# Recognition of endoribonuclease YbeY by a nanobody

The target was endoribonuclease YbeY from a Parcubacteria group bacterium: MRENSEILIYNSTKDKISQKFLKENVKKILRYLKKQKKSFSLILVSSSAMKQKNHYWRKKNQTTTVLTFSEGDIFLCPEEIKKQAFKMKISPKKFYQLLLIHSILHLFGYTHDNKKDTKKMEYLEAKILNSLKN

The starting binder was a 121-residue nanobody, numbered sequentially rather than by an antibody scheme: QVQLQESGGGLVQAGGSLRLSCAASRSLDYFRTMNWYRQPPGMQRELVATIFKVEYEYYADSVKGRFTISRDRARNTVYLQMNSLKPEDTGVYYCNARPTDEHTFIRTSYWGQGTQVTVSS

Computed backbone of the complex, before any changes:
Amino acid sequence: MRENSEILIYNSTKDKISQKFLKENVKKILRYLKKQKKSFSLILVSSSAMKQKNHYWRKKNQTTTVLTFSEGDIFLCPEEIKKQAFKMKISPKKFYQLLLIHSILHLFGYTHDNKKDTKKMEYLEAKILNSLKN
Amino acid sequence: QVQLQESGGGLVQAGGSLRLSCAASRSLDYFRTMNWYRQPPGMQRELVATIFKVEYEYYADSVKGRFTISRDRARNTVYLQMNSLKPEDTGVYYCNARPTDEHTFIRTSYWGQGTQVTVSS
Repeated sequence: MRENSEILIYNSTKDKISQKFLKENVKKILRYLKKQKKSFSLILVSSSAMKQKNHYWRKKNQTTTVLTFSEGDIFLCPEEIKKQAFKMKISPKKFYQLLLIHSILHLFGYTHDNKKDTKKMEYLEAKILNSLKN
Repeated sequence: QVQLQESGGGLVQAGGSLRLSCAASRSLDYFRTMNWYRQPPGMQRELVATIFKVEYEYYADSVKGRFTISRDRARNTVYLQMNSLKPEDTGVYYCNARPTDEHTFIRTSYWGQGTQVTVSS
């Protein structure tokens, strides 16, 4: 029997990012980490909805690109992702990949608590990102 | 061992309203999401609305602005208020719940039995 993860997508925006792209990248990240049979939710929200959630849960009065909850709920703001990707001079799709890798690694306990952990996480993020080019 | 009991379905004229209820046998805080799905005649089951433990509500485009999902934690019940009903909203409505991921494998979900909603013109 094949071991499959369940990736649920909730798009509350008018953004047309491919749901197939999002699902395939999450599945590849999980396969790389050998973390299968997981259920994750990707919730695409407006900048205003993200700001409200960031204020409620993080006490910050600003929007953000991503908020990750330990239940496996990953909130993404396409508007903010596009803005920041433009400033960083990378494609929005590449930025989505970076955000998903980072969020999923945090869900599985990778941290930035010291120099060794930071370097280990950065190395792993780069390896996973490279594996997604296929 | 979670039971979900739907109620509130029935026959209603187009333009009318119905409120569906889903009573859970456990605290709603046990679930990361509570969902309403519907299955129109001869079609696949589709997601209608979701309420998240982390305080967010999602609606399918076809029902946005007409349907409202809500919960009453004291009664362990989730509601779907359906206003401005259309014949296209006809189908069996199912309550679904996904538990929080607390070191268990996460593909577990629980389904109610379904309740029929019929919207006539």

The site ran across the target's strands to a helix bearing Lys53 and Trp57. The binder's CDR2 covered a largely nonpolar surface formed by target Tyr10, Ile43, Val45, Phe69 and Phe75. From CDR1, Arg32 reached a polar patch of target Ser39, Ser41, Glu71 and Asp73, while CDR3 met target Glu6 and Leu8. All structures and outcomes here are computed, and the statements about binding reflect the predicted quality of the interface, without experimental support.

## The strand surface and its bordering loops

With R32G+F52L+I106Y, predicted affinity decreased sharply. Binder Arg32 had formed hydrogen bonds to target Ser39 and Ser41 and a salt bridge to Asp73, while binder Phe52 in CDR2 lay against target Tyr10, Ile43 and Asp73. Ile106 in CDR3 had been peripheral. No reliable pose emerged, so the loss of the charged group and the aromatic ring offered only a plausible explanation.

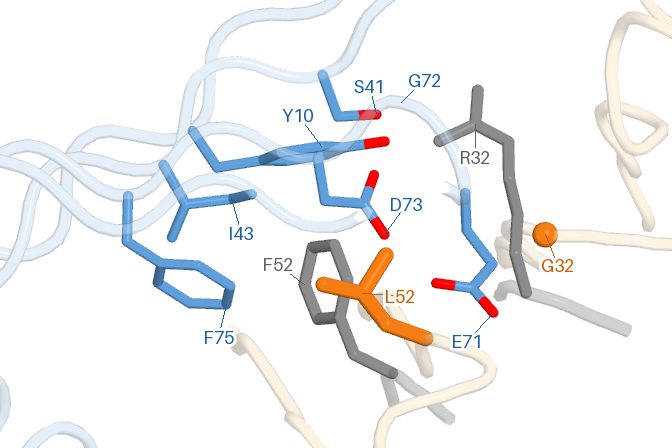
R32G and F52L near target Tyr10, Ser41, Ile43 and Asp73, with old side chains gray, new ones orange and target residues blue. Each close-up shows one of several predicted models, with close polar atoms joined by dashes; the text follows the consensus of the predictions, so the two can differ.

The CDR3 variant D101N+E102K+H103R increased predicted affinity and became the current lead. None of the original residues had made steady contact. Now Asn101 rested against target Lys37 and hydrogen-bonded to the backbone of Lys38, Ser39 and Glu71. The binder's Lys102 bonded through its backbone to target Lys38, which Arg103 merely grazed. Removing acidic groups may have eased the approach to target Glu71, although no single substitution could be credited.

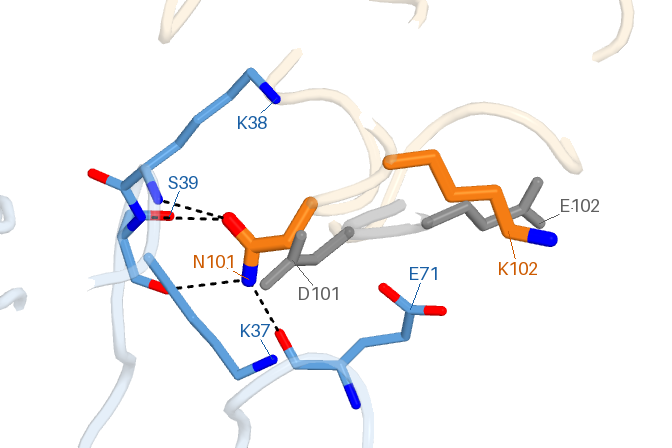
D101N and E102K beside target Lys37, Lys38, Ser39 and Glu71.

The predicted effect of Y56M+K102E+I106Q was strongly negative. In CDR2, Met56 kept the tyrosine's packing on target Ile43, Val45, Lys53 and Phe75, but lacked its hydrogen bond to Ser12. Binder Glu102 bonded to target Ser70 while placing a negative charge near Glu71, a likely source of repulsion. Gln106 remained marginal, and Asn101 lost its hold on target Lys37 through Ser39.

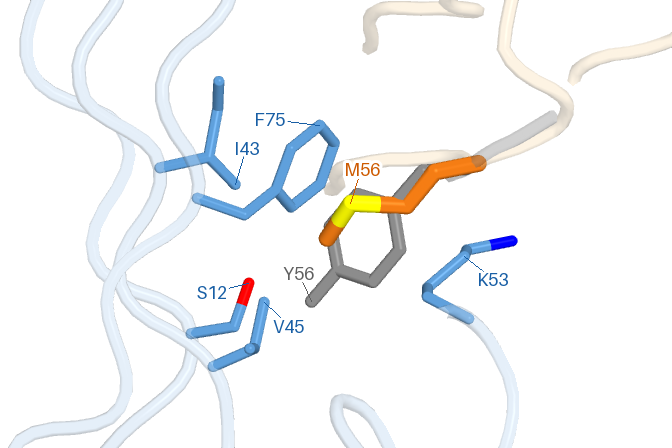
Y56M among target Ser12, Ile43, Val45, Lys53 and Phe75.

## The hydrophobic surface and the polar patch

V54E alone caused a large decrease in predicted affinity. Binder Val54 in CDR2 had nestled against target Trp57, Phe69 and Phe75, with its backbone hydrogen-bonded to Lys53 and Trp57. The variant could not be placed with confidence. A carboxylate is costly to strip of water, and these aromatic neighbors probably offered little compensation.

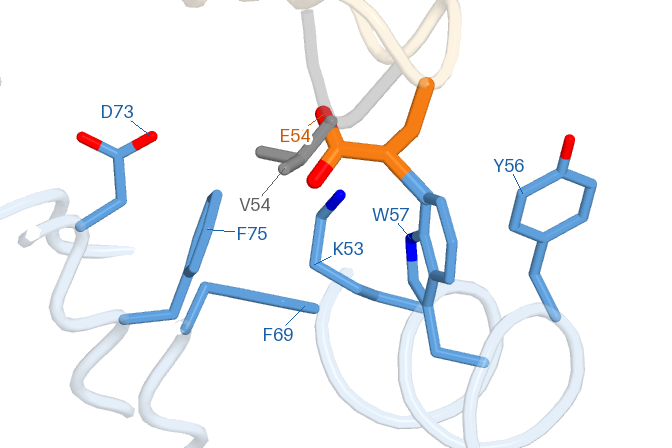
V54E near target Lys53, Trp57, Phe69 and Phe75.

For R32V+E55L+N101S, the predicted effect was markedly negative. Binder Val32 still touched target Glu71 but could supply neither the arginine's hydrogen bonds nor its salt bridge. The shorter Ser101 only brushed the region that asparagine had bonded to. In CDR2, Leu55 kept the backbone bond to target Lys53 and added packing on the target's own Tyr56, apparently too little to offset the polar losses.

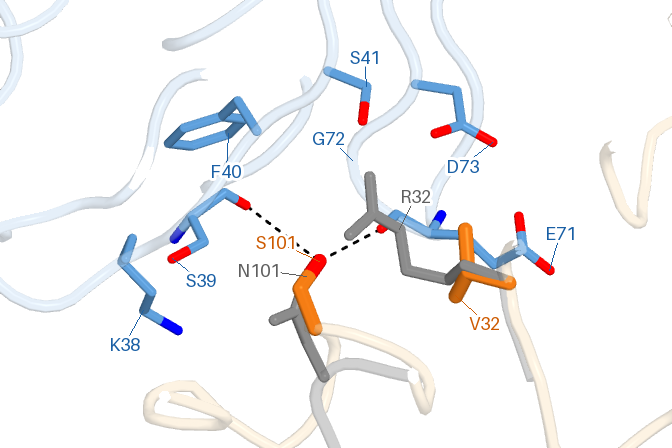
R32V and N101S beside target Ser39, Ser41, Glu71 and Asp73.

Predicted affinity decreased steeply with Y56V+Y58E+N101K. The variant removed CDR2 rings that had covered target Ile43, Val45 and Phe75 (binder Tyr56) and target Tyr10 (binder Tyr58). It also replaced the amide that had bonded to the target backbone. Without a dependable pose, the damage could not be apportioned.

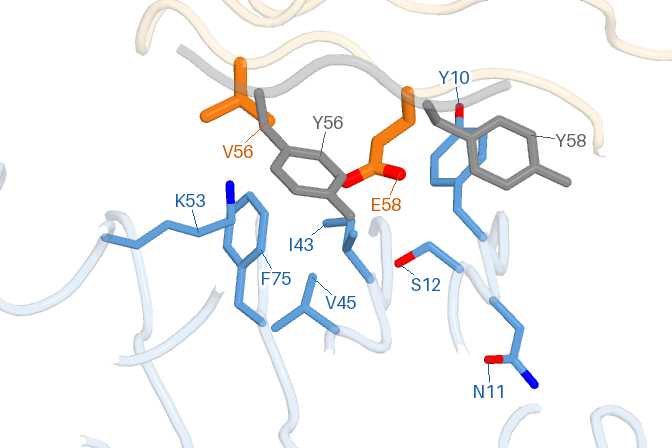
Y56V and Y58E near target Tyr10, Ser12, Ile43, Val45 and Phe75.

E55D+N101D+K102Y had a strongly negative predicted effect. Binder Asp55 retained the backbone bond to target Lys53 but no longer reached Trp57. Asp101 made no lasting contact, and Tyr102 lost the backbone bond to target Lys38. Aspartate resembles asparagine in shape but cannot donate side-chain hydrogen bonds, and its charge may have been unwelcome near target Glu71.

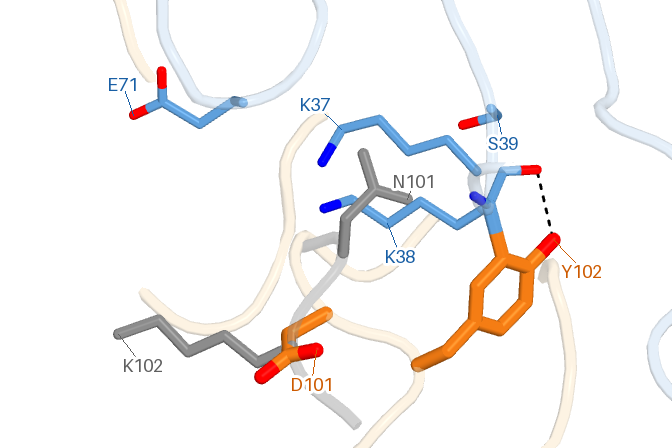
N101D and K102Y near target Lys37, Lys38, Ser39 and Glu71.

The single substitution R32S decreased predicted affinity. Serine kept a contact with target Glu71, but the bonds to Ser39, Ser41 and Asp73 disappeared. Binder Thr100 and Asn101 also lost contacts, suggesting that the long arginine both bridged the polar patch and helped to position CDR3.

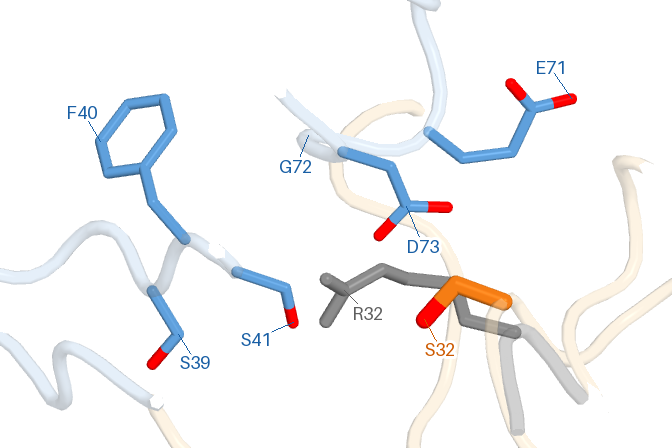
R32S facing target Ser39, Ser41, Glu71 and Asp73.

## CDR3 and CDR2 on either side of the site

With R103K, predicted affinity increased, and this variant became the current lead. Position 103 itself explained little, since arginine had skimmed target Lys38 and lysine only skimmed Phe108. Its neighbors, however, rearranged. Binder Asn101 released target Lys37 through Ser39, while Lys102 settled against target Ser70 and the Thr104 backbone bonded to target Lys38. Binder Phe105 paired its backbone with that of target Ser39, and its ring lay against target Phe40, Leu107 and Phe108. The benefit was therefore probably indirect, arising from a better-seated loop.

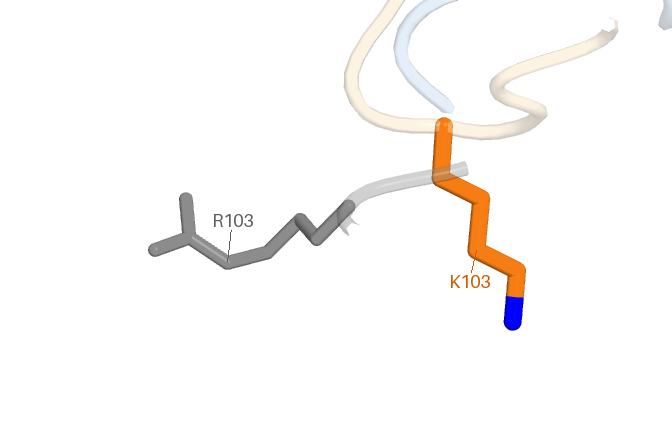
R103K, with the old binder superimposed on the new pose and no target residue near enough to be drawn.

The predicted effect of Y56S was negative. Binder Ser56 found a hydrogen bond to target Lys53 and still touched Phe75, but gave up Ile43, Val45 and the bond to Ser12. A small hydroxyl-bearing residue seemingly could not replace the broad coverage of a ring.

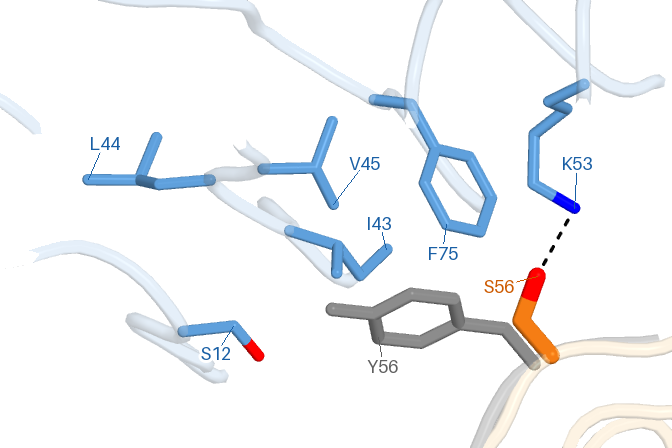
Y56S among target Ser12, Ile43, Val45, Lys53 and Phe75.

E55G+Y56F+F105L decreased predicted affinity greatly. Binder Phe56 preserved the ring's packing but not the bond to target Ser12. Gly55 left target Trp57, and the backbone bonds from binder positions 54 and 55 to target Lys53 were lost. Leu105 made only a backbone bond to target Lys38, vacating the phenylalanine's hydrophobic site. Both ends of the interface thus appeared to loosen.

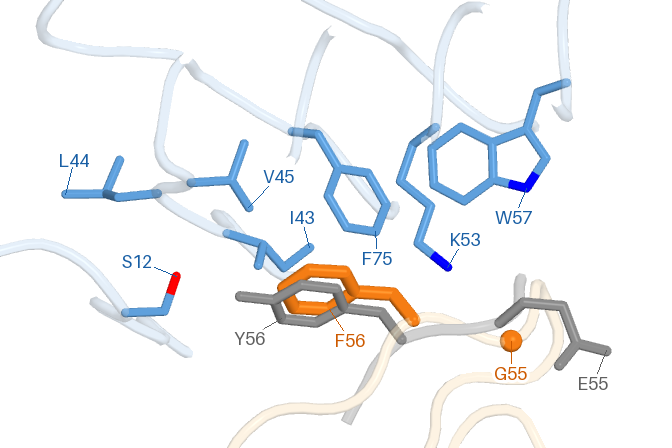
Y56F and E55G near target Ser12, Ile43, Lys53, Trp57 and Phe75.

A large decrease in predicted affinity also followed V54D+F105M+I106E, and the pose shifted. Binder Asp54 gained a salt bridge to target Lys53 and hydrogen-bonded to Trp57, but lost valine's packing on Phe69 and Phe75. Neither Met105 nor Glu106 engaged the target steadily. The new ion pair evidently did not make up for the combined losses.

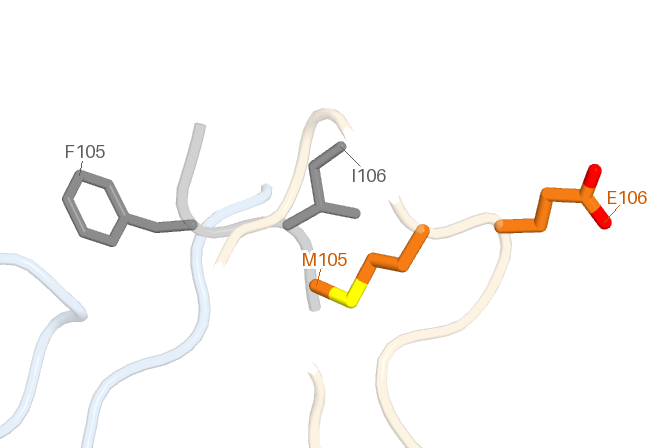
F105M and I106E, with the old binder overlaid on the new pose and no target residue close enough to show.

F105Y had a negative predicted effect. Although larger by just a hydroxyl, binder Tyr105 left the site formed by target Phe40, Leu107 and Phe108 and merely brushed Lys38. The backbone bonds from binder positions 104, 105 and 107 vanished, while Asn101 bonded to the target again. The site may have lacked either room or a partner for the hydroxyl.

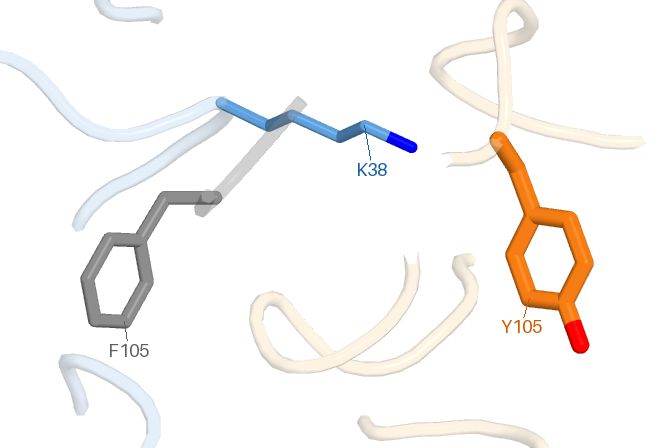
F105Y near target Lys38, with the old binder superimposed on the new pose.

## Charged and aromatic contacts across the strands

Predicted affinity decreased sharply with R32Y. Binder Tyr32 made only glancing contact with target Leu8, Ser41, Glu71 and Asp73. Binder Arg107 left target Asn4 and Glu6 to bond with Ser41 and Glu71, without rescuing the variant. As with serine, an uncharged side chain seemed unable to reproduce arginine's network.

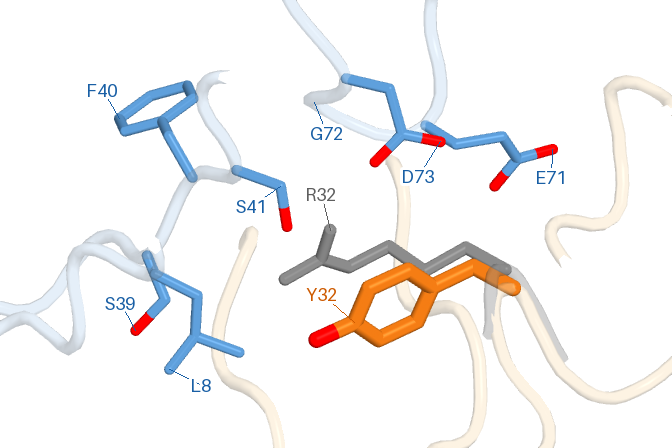
R32Y beside target Leu8, Ser41, Glu71 and Asp73.

For E55W+Y56V+K102R, the predicted effect was heavily negative. Binder Glu55 had contacted target Lys53 and Trp57, and binder Lys102 had rested on target Ser70 and Glu71. No trustworthy pose showed what their replacements did. Losing the ring of binder Tyr56 probably contributed, given the result with serine, but the bulky tryptophan may also have interfered.

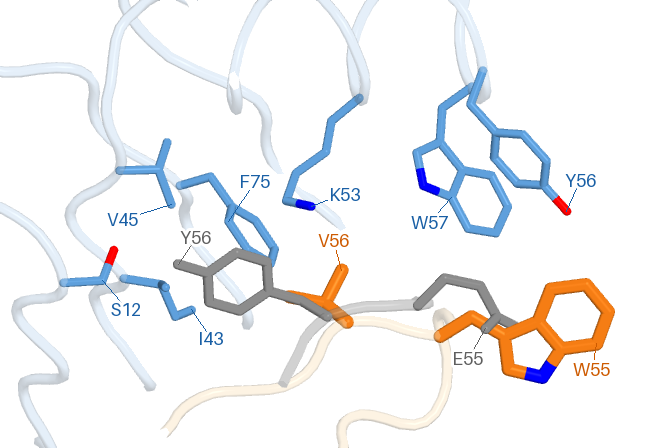
Y56V and E55W near target Ile43, Val45, Lys53, Trp57 and Phe75.

F52M+F105E+R107S produced a large decrease in predicted affinity. Binder Met52 kept target Tyr10 and Ile43 but lost Asp73. Glu105, poorly suited to a nonpolar site, only grazed target Lys37. Ser107 hydrogen-bonded to target Glu6, but lacked arginine's bond to Asn4 and its contacts along Lys37 through Ser39. Much of CDR3's attachment was gone, which likely contributed to the decrease.

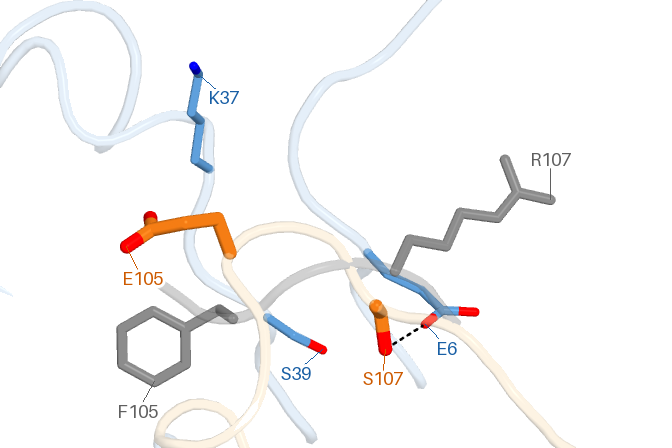
F105E and R107S near target Glu6, Lys37 and Ser39, with the old binder overlaid on the new pose.

## What the site asks of a binder

The best design overall differed from the start by D101N+E102K+H103K and had a confidently predicted interface: QVQLQESGGGLVQAGGSLRLSCAASRSLDYFRTMNWYRQPPGMQRELVATIFKVEYEYYADSVKGRFTISRDRARNTVYLQMNSLKPEDTGVYYCNARPTNKKTFIRTSYWGQGTQVTVSS

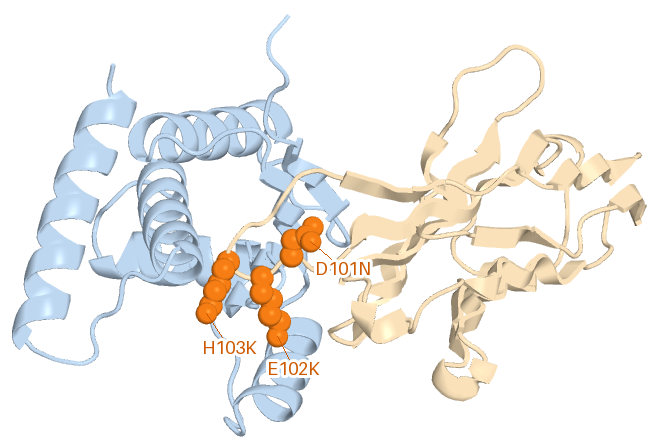
The whole final complex, with the target pale blue, the binder pale orange and side chains that differ from the start as orange spheres.

The predictions favored arginine at binder position 32, bridging target Ser39, Ser41 and Asp73. On the hydrophobic surface, they favored a compact nonpolar residue, Val54, against target Trp57, Phe69 and Phe75, and a broad ring, Tyr56, across target Ile43 and Val45. In CDR3, they preferred the unsubstituted ring of Phe105 against target Phe40, Leu107 and Phe108, with the binder's backbone bonded along target Lys37 through Ser39.

Lysine was preferred over arginine at binder position 103, apparently for its influence on the loop. Binder Asn101 and Lys102, like the retained Phe52, Glu55, Tyr58 and Arg107, were varied only in combinations, so their individual value remained less certain.

The predictions argued against an acid at binder position 54, serine at 56, an added hydroxyl at 105 and uncharged replacements at 32. More tentatively, they disfavored acids at binder positions 101 and 102, near target Glu71.